# A minibinder for allophanate hydrolase, replacement by replacement

The target is an allophanate hydrolase from Gammaproteobacteria, and the sequence shown may represent one domain of the enzyme.

Target sequence: MSFEVLKPGHFSCIQDLGRVGYQHLGITTGGPMDEHAFSWANRLLGNSPNVAQVEITYGVLSLLAETDAMIAITGADLDARINDIHVAPWFSYSVAAGDRLEFNTPLSGLRAYLAVVGGFSATHKLGSCATVAREGIGGITGQGDYLTKGDRLNFDPHAHRSRATVPTWAIPDYDAQLALGVVPGYQAAQFPDDELEKFFSSSYEVTKNIDRMGYRLSGAAIDSGLDGIISEGICYGAIQVPGDGQPIILMKDRQTIGGYPKIGSLTALGAAQLSQRGPGASVNFYPITLYEAMLQRRLFGVP

Starting minibinder, 79 residues: SKKLDEKAMFKHFKIHFNQFHEKHSSEFTDEIEEKVEEMRELFEEMAEAEKEERKAVHKELMKTLNQLVDLMEENAAKN

Structure prediction before any mutation:
Amino acid sequence: MSFEVLKPGHFSCIQDLGRVGYQHLGITTGGPMDEHAFSWANRLLGNSPNVAQVEITYGVLSLLAETDAMIAITGADLDARINDIHVAPWFSYSVAAGDRLEFNTPLSGLRAYLAVVGGFSATHKLGSCATVAREGIGGITGQGDYLTKGDRLNFDPHAHRSRATVPTWAIPDYDAQLALGVVPGYQAAQFPDDELEKFFSSSYEVTKNIDRMGYRLSGAAIDSGLDGIISEGICYGAIQVPGDGQPIILMKDRQTIGGYPKIGSLTALGAAQLSQRGPGASVNFYPITLYEAMLQRRLFGVP
Amino acid sequence: SKKLDEKAMFKHFKIHFNQFHEKHSSEFTDEIEEKVEEMRELFEEMAEAEKEERKAVHKELMKTLNQLVDLMEENAAKN
Repeated sequence: MSFEVLKPGHFSCIQDLGRVGYQHLGITTGGPMDEHAFSWANRLLGNSPNVAQVEITYGVLSLLAETDAMIAITGADLDARINDIHVAPWFSYSVAAGDRLEFNTPLSGLRAYLAVVGGFSATHKLGSCATVAREGIGGITGQGDYLTKGDRLNFDPHAHRSRATVPTWAIPDYDAQLALGVVPGYQAAQFPDDELEKFFSSSYEVTKNIDRMGYRLSGAAIDSGLDGIISEGICYGAIQVPGDGQPIILMKDRQTIGGYPKIGSLTALGAAQLSQRGPGASVNFYPITLYEAMLQRRLFGVP
Repeated sequence: SKKLDEKAMFKHFKIHFNQFHEKHSSEFTDEIEEKVEEMRELFEEMAEAEKEERKAVHKELMKTLNQLVDLMEENAAKN
């Protein structure tokens, strides 16, 4: 069973939840930039949480269904169509052999997720098929390649399953003003109080320097007062302050070891929200406790 | 020595919870609304809690939130 890639888009790639347990060897996890949308796509189809999907960034992906399938689309509204009929994200759809699936330029958000029942098949390396282009690992080729024209997205036949629905209260608004909770890290107490106050009271702008490694922001510069020799593991959503004082939010293809001072981390939900914003978007940060992060995850996360 | 006071930091969840309720309340049953009011009572308890009481109030918040989310998921599944 397969879909054929007719137009590959800009940054379309296979992702699962990534390579856990190899970060001490300098191997990044990879995985979906938006874990929230990814998790709902698998849940909509009754899939196991870690089966592979296509992450579609900025769109212009066109696929030919070579067999009947059940799909889910979550994340960004990429003006998706099945045989020229518009389909909304956050739902499941039946497709028939010969149907054309098209994902166009974004109407809202940046990244959409395409799942099939049972997940896409791809060779695993180090426990994952996640595409990490910078490191040349994963994906269909095993070499970290984005999709190309003529590629086949393979999947096994599965019996039709009862579908979940995404409740209306669980669907994000990617056009809303972005305010993100930060759990302060171990190093936060070492920042000058007035610099932390400046960070949490400033509005930052997403720059054009964004990718799967990280989101560079611009705004009020933060002087940590710390020596740049700080060795620490880097988590998804970590907020680092390099020498120029402009915060960097580290994402799924991030380097696993870094020396920049760290204010703290976004929650996974916060990092998912950030991943749906592009250059020029405004971002504000507020401090939260780990307990508050747990409450937010329970209310706004995927069951 | 820092201004990252847990009590001040907690109020952001209260704000987001109230915004969430305002946005979606037209979809809620009376049973869901009762749990929302229980959550609000616990926000007031947290605001008044002494440091040694906060852990117990947080446990009750999580318990009540679990019940609320379960009700909301059950309601969504019927539609």

The site centres on a target helix bearing Tyr291, Glu292, Met294, Leu295, Gln296, Arg298, Leu299 and Phe300. Strand residues Pro184, Tyr286 and Pro287 extend this surface, as does the region around Trp169. The binder meets the site mainly with helices 1 and 3.

All structures and outcomes here are computed, and no statement about binding has been tested by experiment. Each step modifies the incumbent, the best design up to that point, and is compared with it.

## Step 1: Phe13→Leu

Phe13→Leu, in binder helix 1, is predicted to weaken binding greatly, and the starting design remains the incumbent. Phenylalanine lies against target Glu292, Leu295, Gln296 and Leu299. Leucine still meets Glu292 and Leu295 and keeps a backbone hydrogen bond to Glu292, but it no longer reaches Gln296 or Leu299. Hydrophobic character alone seems insufficient without the ring's reach.

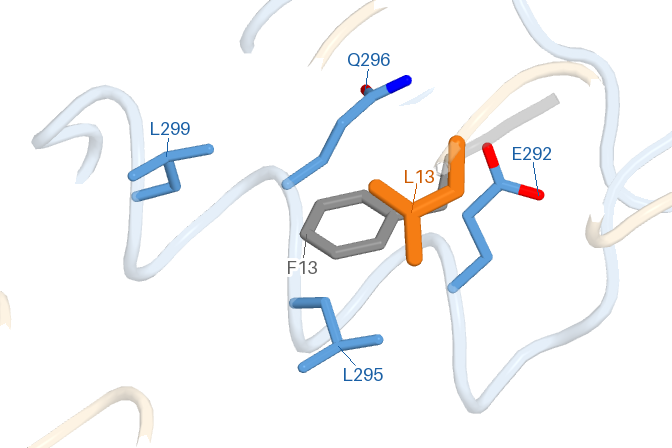
Phe13→Leu, with the old side chain in gray, the new one in orange, and target Glu292, Leu295, Gln296 and Leu299 in blue. Dashes in these pictures mark polar contacts in a single prediction; the text goes by what most predictions agree on, which may be fewer bonds.

## Step 2: Phe13→Val

Phe13→Val comes out far behind in the prediction and is dropped. The variant cannot be placed reliably on the target, so its contacts are unknown. Valine is shorter than leucine and less comfortable in a helix, and it probably covers little of the surface beneath the original ring.

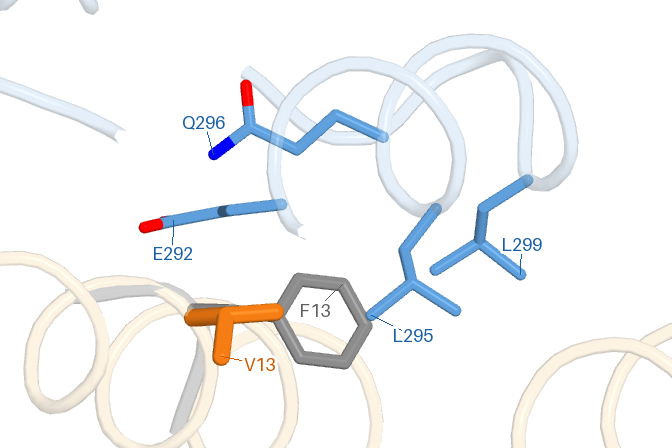
Phe13→Val beside target Glu292, Leu295, Gln296 and Leu299.

## Step 3: Leu65→Gln

With Leu65→Gln in binder helix 3, predicted affinity is much lower, so leucine stays. It rests against target Leu295, Arg298 and Leu299. Glutamine keeps both leucine contacts and hydrogen-bonds to the Leu295 backbone, but loses Arg298.

Elsewhere, binder Met62 also loses target Arg298, binder Phe13 trades target Leu299 for Phe300, and binder Glu73 gains salt bridges to target Arg43 and Arg298. The new polar interactions apparently cannot repay the cost of placing an amide among nonpolar groups.

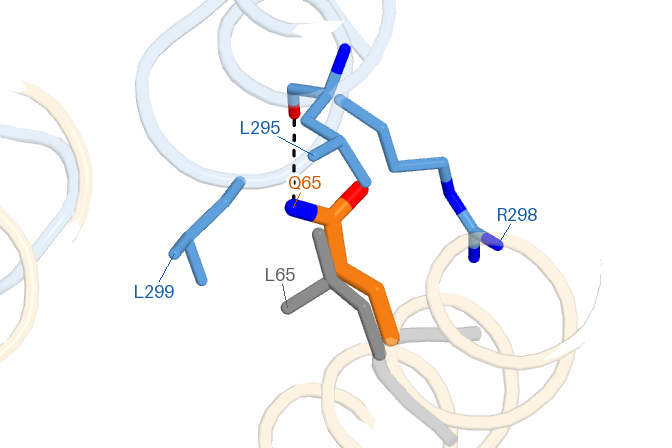
Leu65→Gln with target Leu295, Arg298 and Leu299.

## Step 4: Met9→Leu/Leu65→Trp/Val69→Asp/Met72→Leu

The Met9→Leu/Leu65→Trp/Val69→Asp/Met72→Leu variant is expected to be a far weaker binder and is set aside. No dependable model of its complex emerges.

In the incumbent, Met9 of helix 1 covers target Pro184, Pro287, Ile288 and Thr289. On helix 3, Leu65 and Val69 share target Arg298 and Leu299, while Met72 touches target Trp169. Tryptophan may crowd the interface and aspartate may bury a charge, but no single replacement can be blamed.

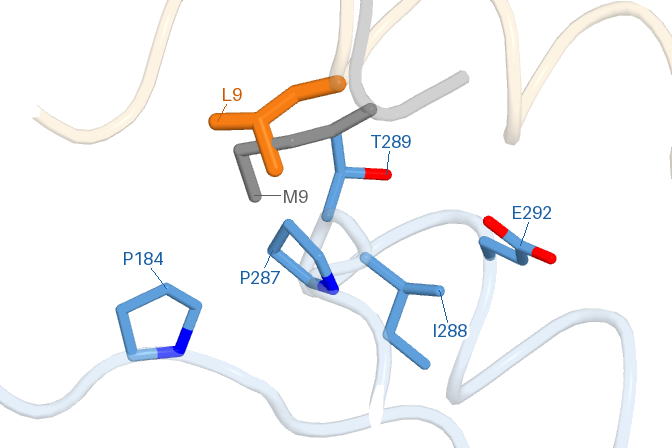
Met9→Leu with target Pro184, Pro287, Ile288, Thr289 and Glu292.

## Step 5: Phe10→Gln

Phe10→Gln, in helix 1, is predicted to strengthen binding greatly, and this variant becomes the incumbent. The ring's contact with target Leu295 gives way to a backbone hydrogen bond with target Glu292. Binder His12 and His16 gain contacts with target Ile288 and Phe300, respectively, while binder Glu6 loses target Thr289.

A flexible polar side chain may suit the neighbourhood of the acidic Glu292 better than a bulky ring does, letting helix 1 settle more favorably.

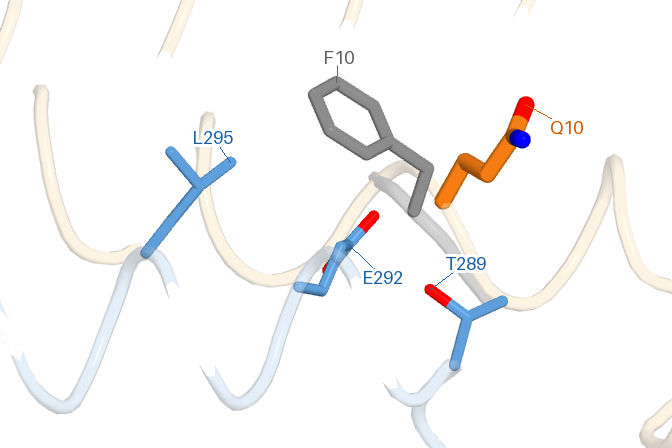
Phe10→Gln near target Thr289, Glu292 and Leu295.

## Step 6: Phe13→Leu

Phe13→Leu, now made alongside Gln10, comes out far behind in the prediction and is discarded. Leucine again misses target Gln296 and Leu299, and this time the backbone hydrogen bond to Glu292 goes too. The contacts just gained by binder His12 and His16 disappear, suggesting that the ring also helps position its neighbours.

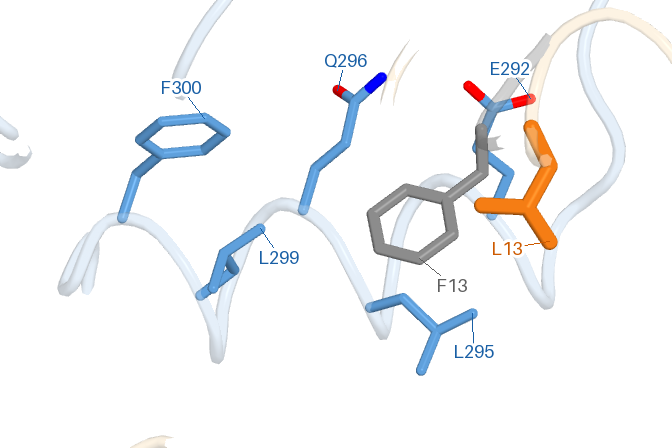
Phe13→Leu with target Glu292, Leu295, Gln296, Leu299 and Phe300.

## Step 7: His24→Phe

His24→Phe leaves predicted affinity about the same and is not carried forward. Histidine, late in helix 1, leans on target Trp169. Phenylalanine does likewise and also touches Thr168. Either ring seems adequate here, and the added contact brings no evident benefit.

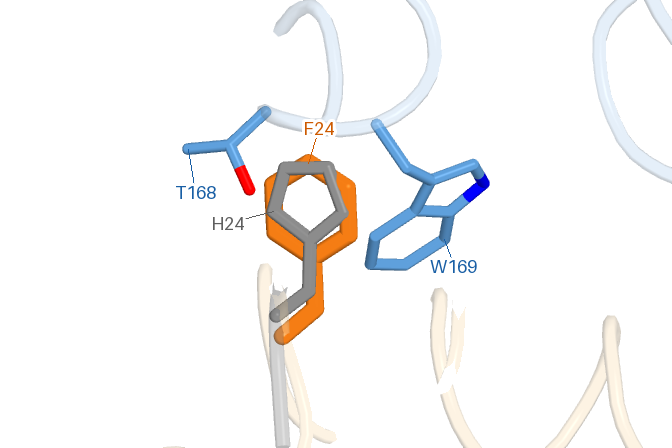
His24→Phe beside target Thr168 and Trp169.

## Step 8: Glu73→Tyr

Predicted affinity is higher with Glu73→Tyr, in helix 3, and the replacement joins Gln10 in the incumbent. Glutamate lies against target Trp169. Tyrosine keeps that contact, adds a hydrogen bond to the same residue, and reaches target Trp40, Pro167 and Pro303. Binder His24 gains a hydrogen bond to target Thr168, while binder Ala76 loses contact with Pro167.

Tryptophan and proline offer broad surfaces to an aromatic ring, which probably explains why tyrosine suits this patch better than a carboxylate.

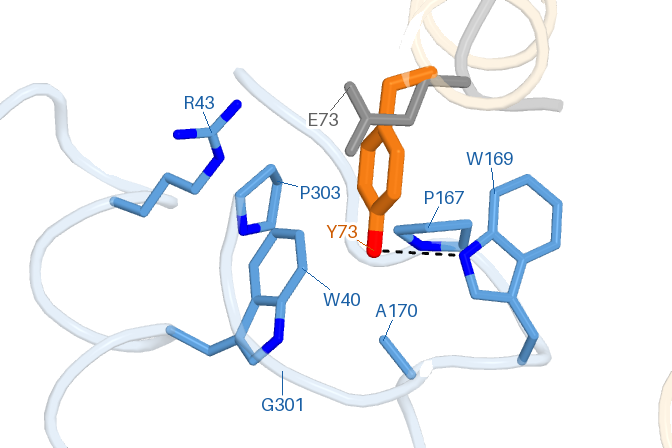
Glu73→Tyr among target residues including Trp40, Pro167, Trp169 and Pro303.

## Step 9: Lys3→Leu

Lys3→Leu, in the binder's amino-terminal loop, comes out level in the prediction, so the incumbent stands. Lysine only grazes target Glu197 and Pro287, whereas leucine settles against Glu197 and Phe200. A nonpolar contact made from a potentially mobile tail may simply be worth little.

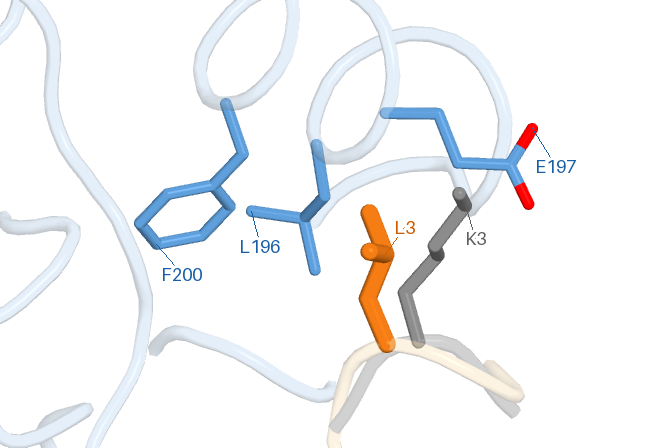
Lys3→Leu with target Leu196, Glu197 and Phe200.

## Step 10: Phe13→Asn

Phe13→Asn is expected to give a much weaker binder, and phenylalanine is retained. Of the ring's target partners, asparagine touches only Glu292, without the backbone hydrogen bond. Binder His12 also loses its links to target Ile288 and Glu292, and binder His24 its hydrogen bond to target Thr168. Small and polar, asparagine appears to lack both the reach and the nonpolar surface this position needs.

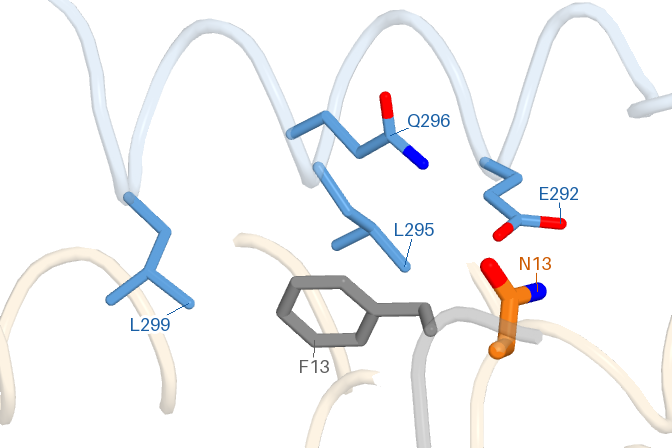
Phe13→Asn with target Glu292, Leu295, Gln296 and Leu299.

## Step 11: Lys55→Pro

Lys55→Pro makes no appreciable difference to predicted binding, and the incumbent is unchanged. Lysine, in helix 3, brushes target Tyr291, while proline has no persistent target partner. Proline often disrupts helices, so its tolerance here may reflect a position near the start of the helix, where a backbone NH is less needed.

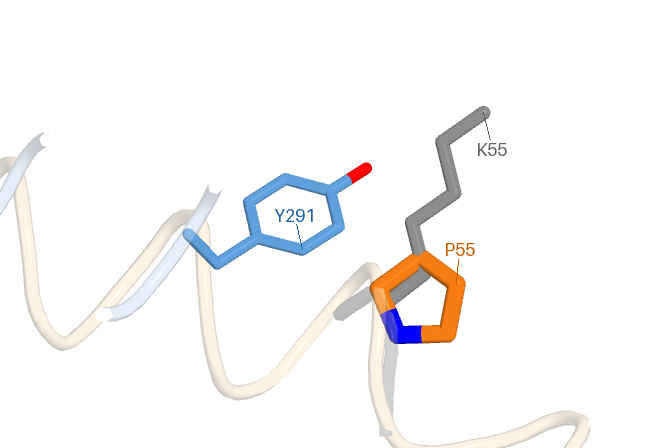
Lys55→Pro near target Tyr291.

## Step 12: Ser1→Arg

With Ser1→Arg, predicted affinity is essentially unchanged, and serine stays. At the tip of the binder's terminal loop, serine touches target Asp193. Arginine forms a salt bridge with that residue and a hydrogen bond to the backbone of target Ala189, and binder Glu6 regains target Thr289. Competition from water and the cost of ordering a long side chain may cancel these gains.

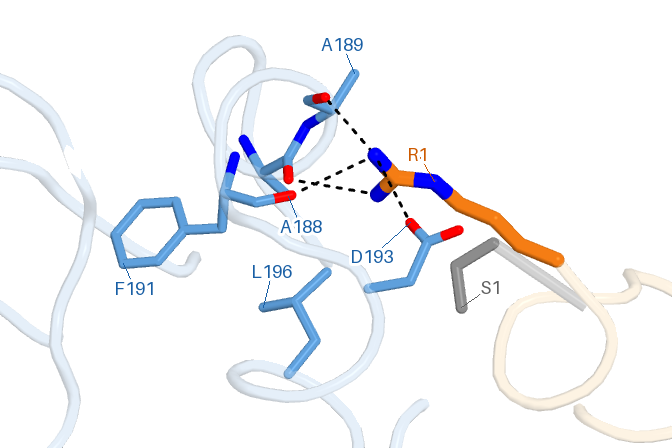
Ser1→Arg with target Ala188, Ala189, Phe191, Asp193 and Leu196.

## Step 13: His16→Gln/Lys55→Pro/Leu61→Gln/Met72→Leu

The combination His16→Gln/Lys55→Pro/Leu61→Gln/Met72→Leu comes out ahead in the prediction, and all four replacements enter the incumbent. In helix 1, Gln16 preserves histidine's hydrogen bond to target Tyr286 and its contact with Phe300. It gives up close packing against Tyr286 but adds a hydrogen bond to target Gln296.

The helix 3 positions keep their target partners: Pro55 skims Tyr291, Gln61 meets Leu295, and Leu72 meets Trp169. Binder Phe17 gains target Leu299. Binder His12 and Phe13 lose their backbone hydrogen bonds to target Glu292, and His12 also leaves target Ile288.

The added hydrogen bond is a plausible contributor, but credit cannot be assigned. Only Lys55→Pro has been tried alone, with a neutral result.

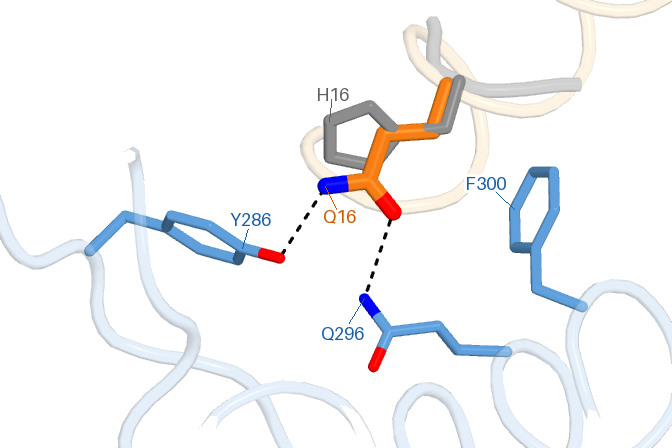
His16→Gln with target Tyr286, Gln296 and Phe300.

## Step 14: Lys2→Arg

Lys2→Arg is predicted neither to strengthen nor to weaken binding noticeably, and it is not adopted. Lysine, in the terminal loop, makes no lasting target contact, whereas arginine forms a salt bridge with target Glu197. As at binder position 1, a presumably exposed charge pair seems to add little.

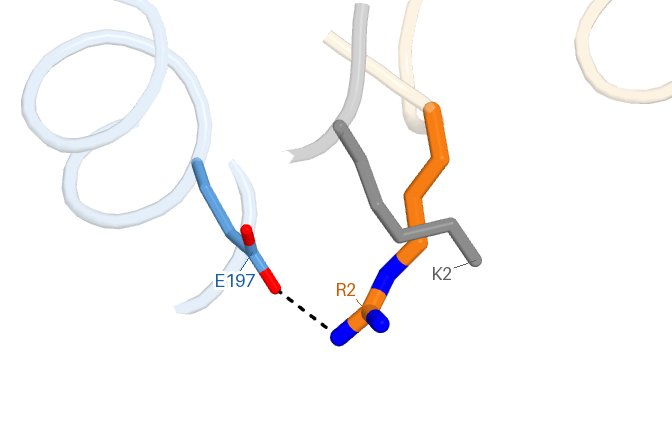
Lys2→Arg beside target Glu197.

## The resulting design

The best design overall is the incumbent from step 13, carrying Phe10→Gln/His16→Gln/Lys55→Pro/Leu61→Gln/Met72→Leu/Glu73→Tyr. It is expected to be a far stronger binder than the start, and its interface is modelled with confidence.

Final sequence: SKKLDEKAMQKHFKIQFNQFHEKHSSEFTDEIEEKVEEMRELFEEMAEAEKEERPAVHKEQMKTLNQLVDLLYENAAKN

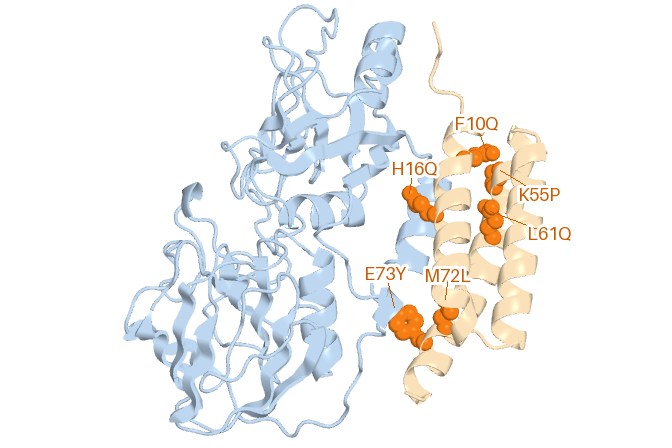
The whole final complex, with the target in pale blue, the binder in pale orange, and side chains that differ from the start as orange spheres.

## What this target wants from a binder

The predictions favor a nonpolar core over target Leu295 and Leu299, with phenylalanine at binder position 13 and leucine at 65. Binder Met9, Phe20, Met62 and Val69 extend the nonpolar surface, and Asn66 and Asp70 make polar links to target Arg298, although none of these six is varied alone.

Around that core, the predictions favor glutamine over phenylalanine at binder position 10, beside target Glu292. They favor tyrosine at position 73, against the target's tryptophan and proline patch. Glutamine at 16, bridging target Tyr286 and Gln296, is supported only as part of a combination.

They argue against smaller side chains at binder position 13, whether polar or nonpolar, against glutamine at 65, and against the combination that includes Trp65 and Asp69. Extra contacts from binder positions 1 to 3, or a change of ring at 24, leave predicted affinity about where it is.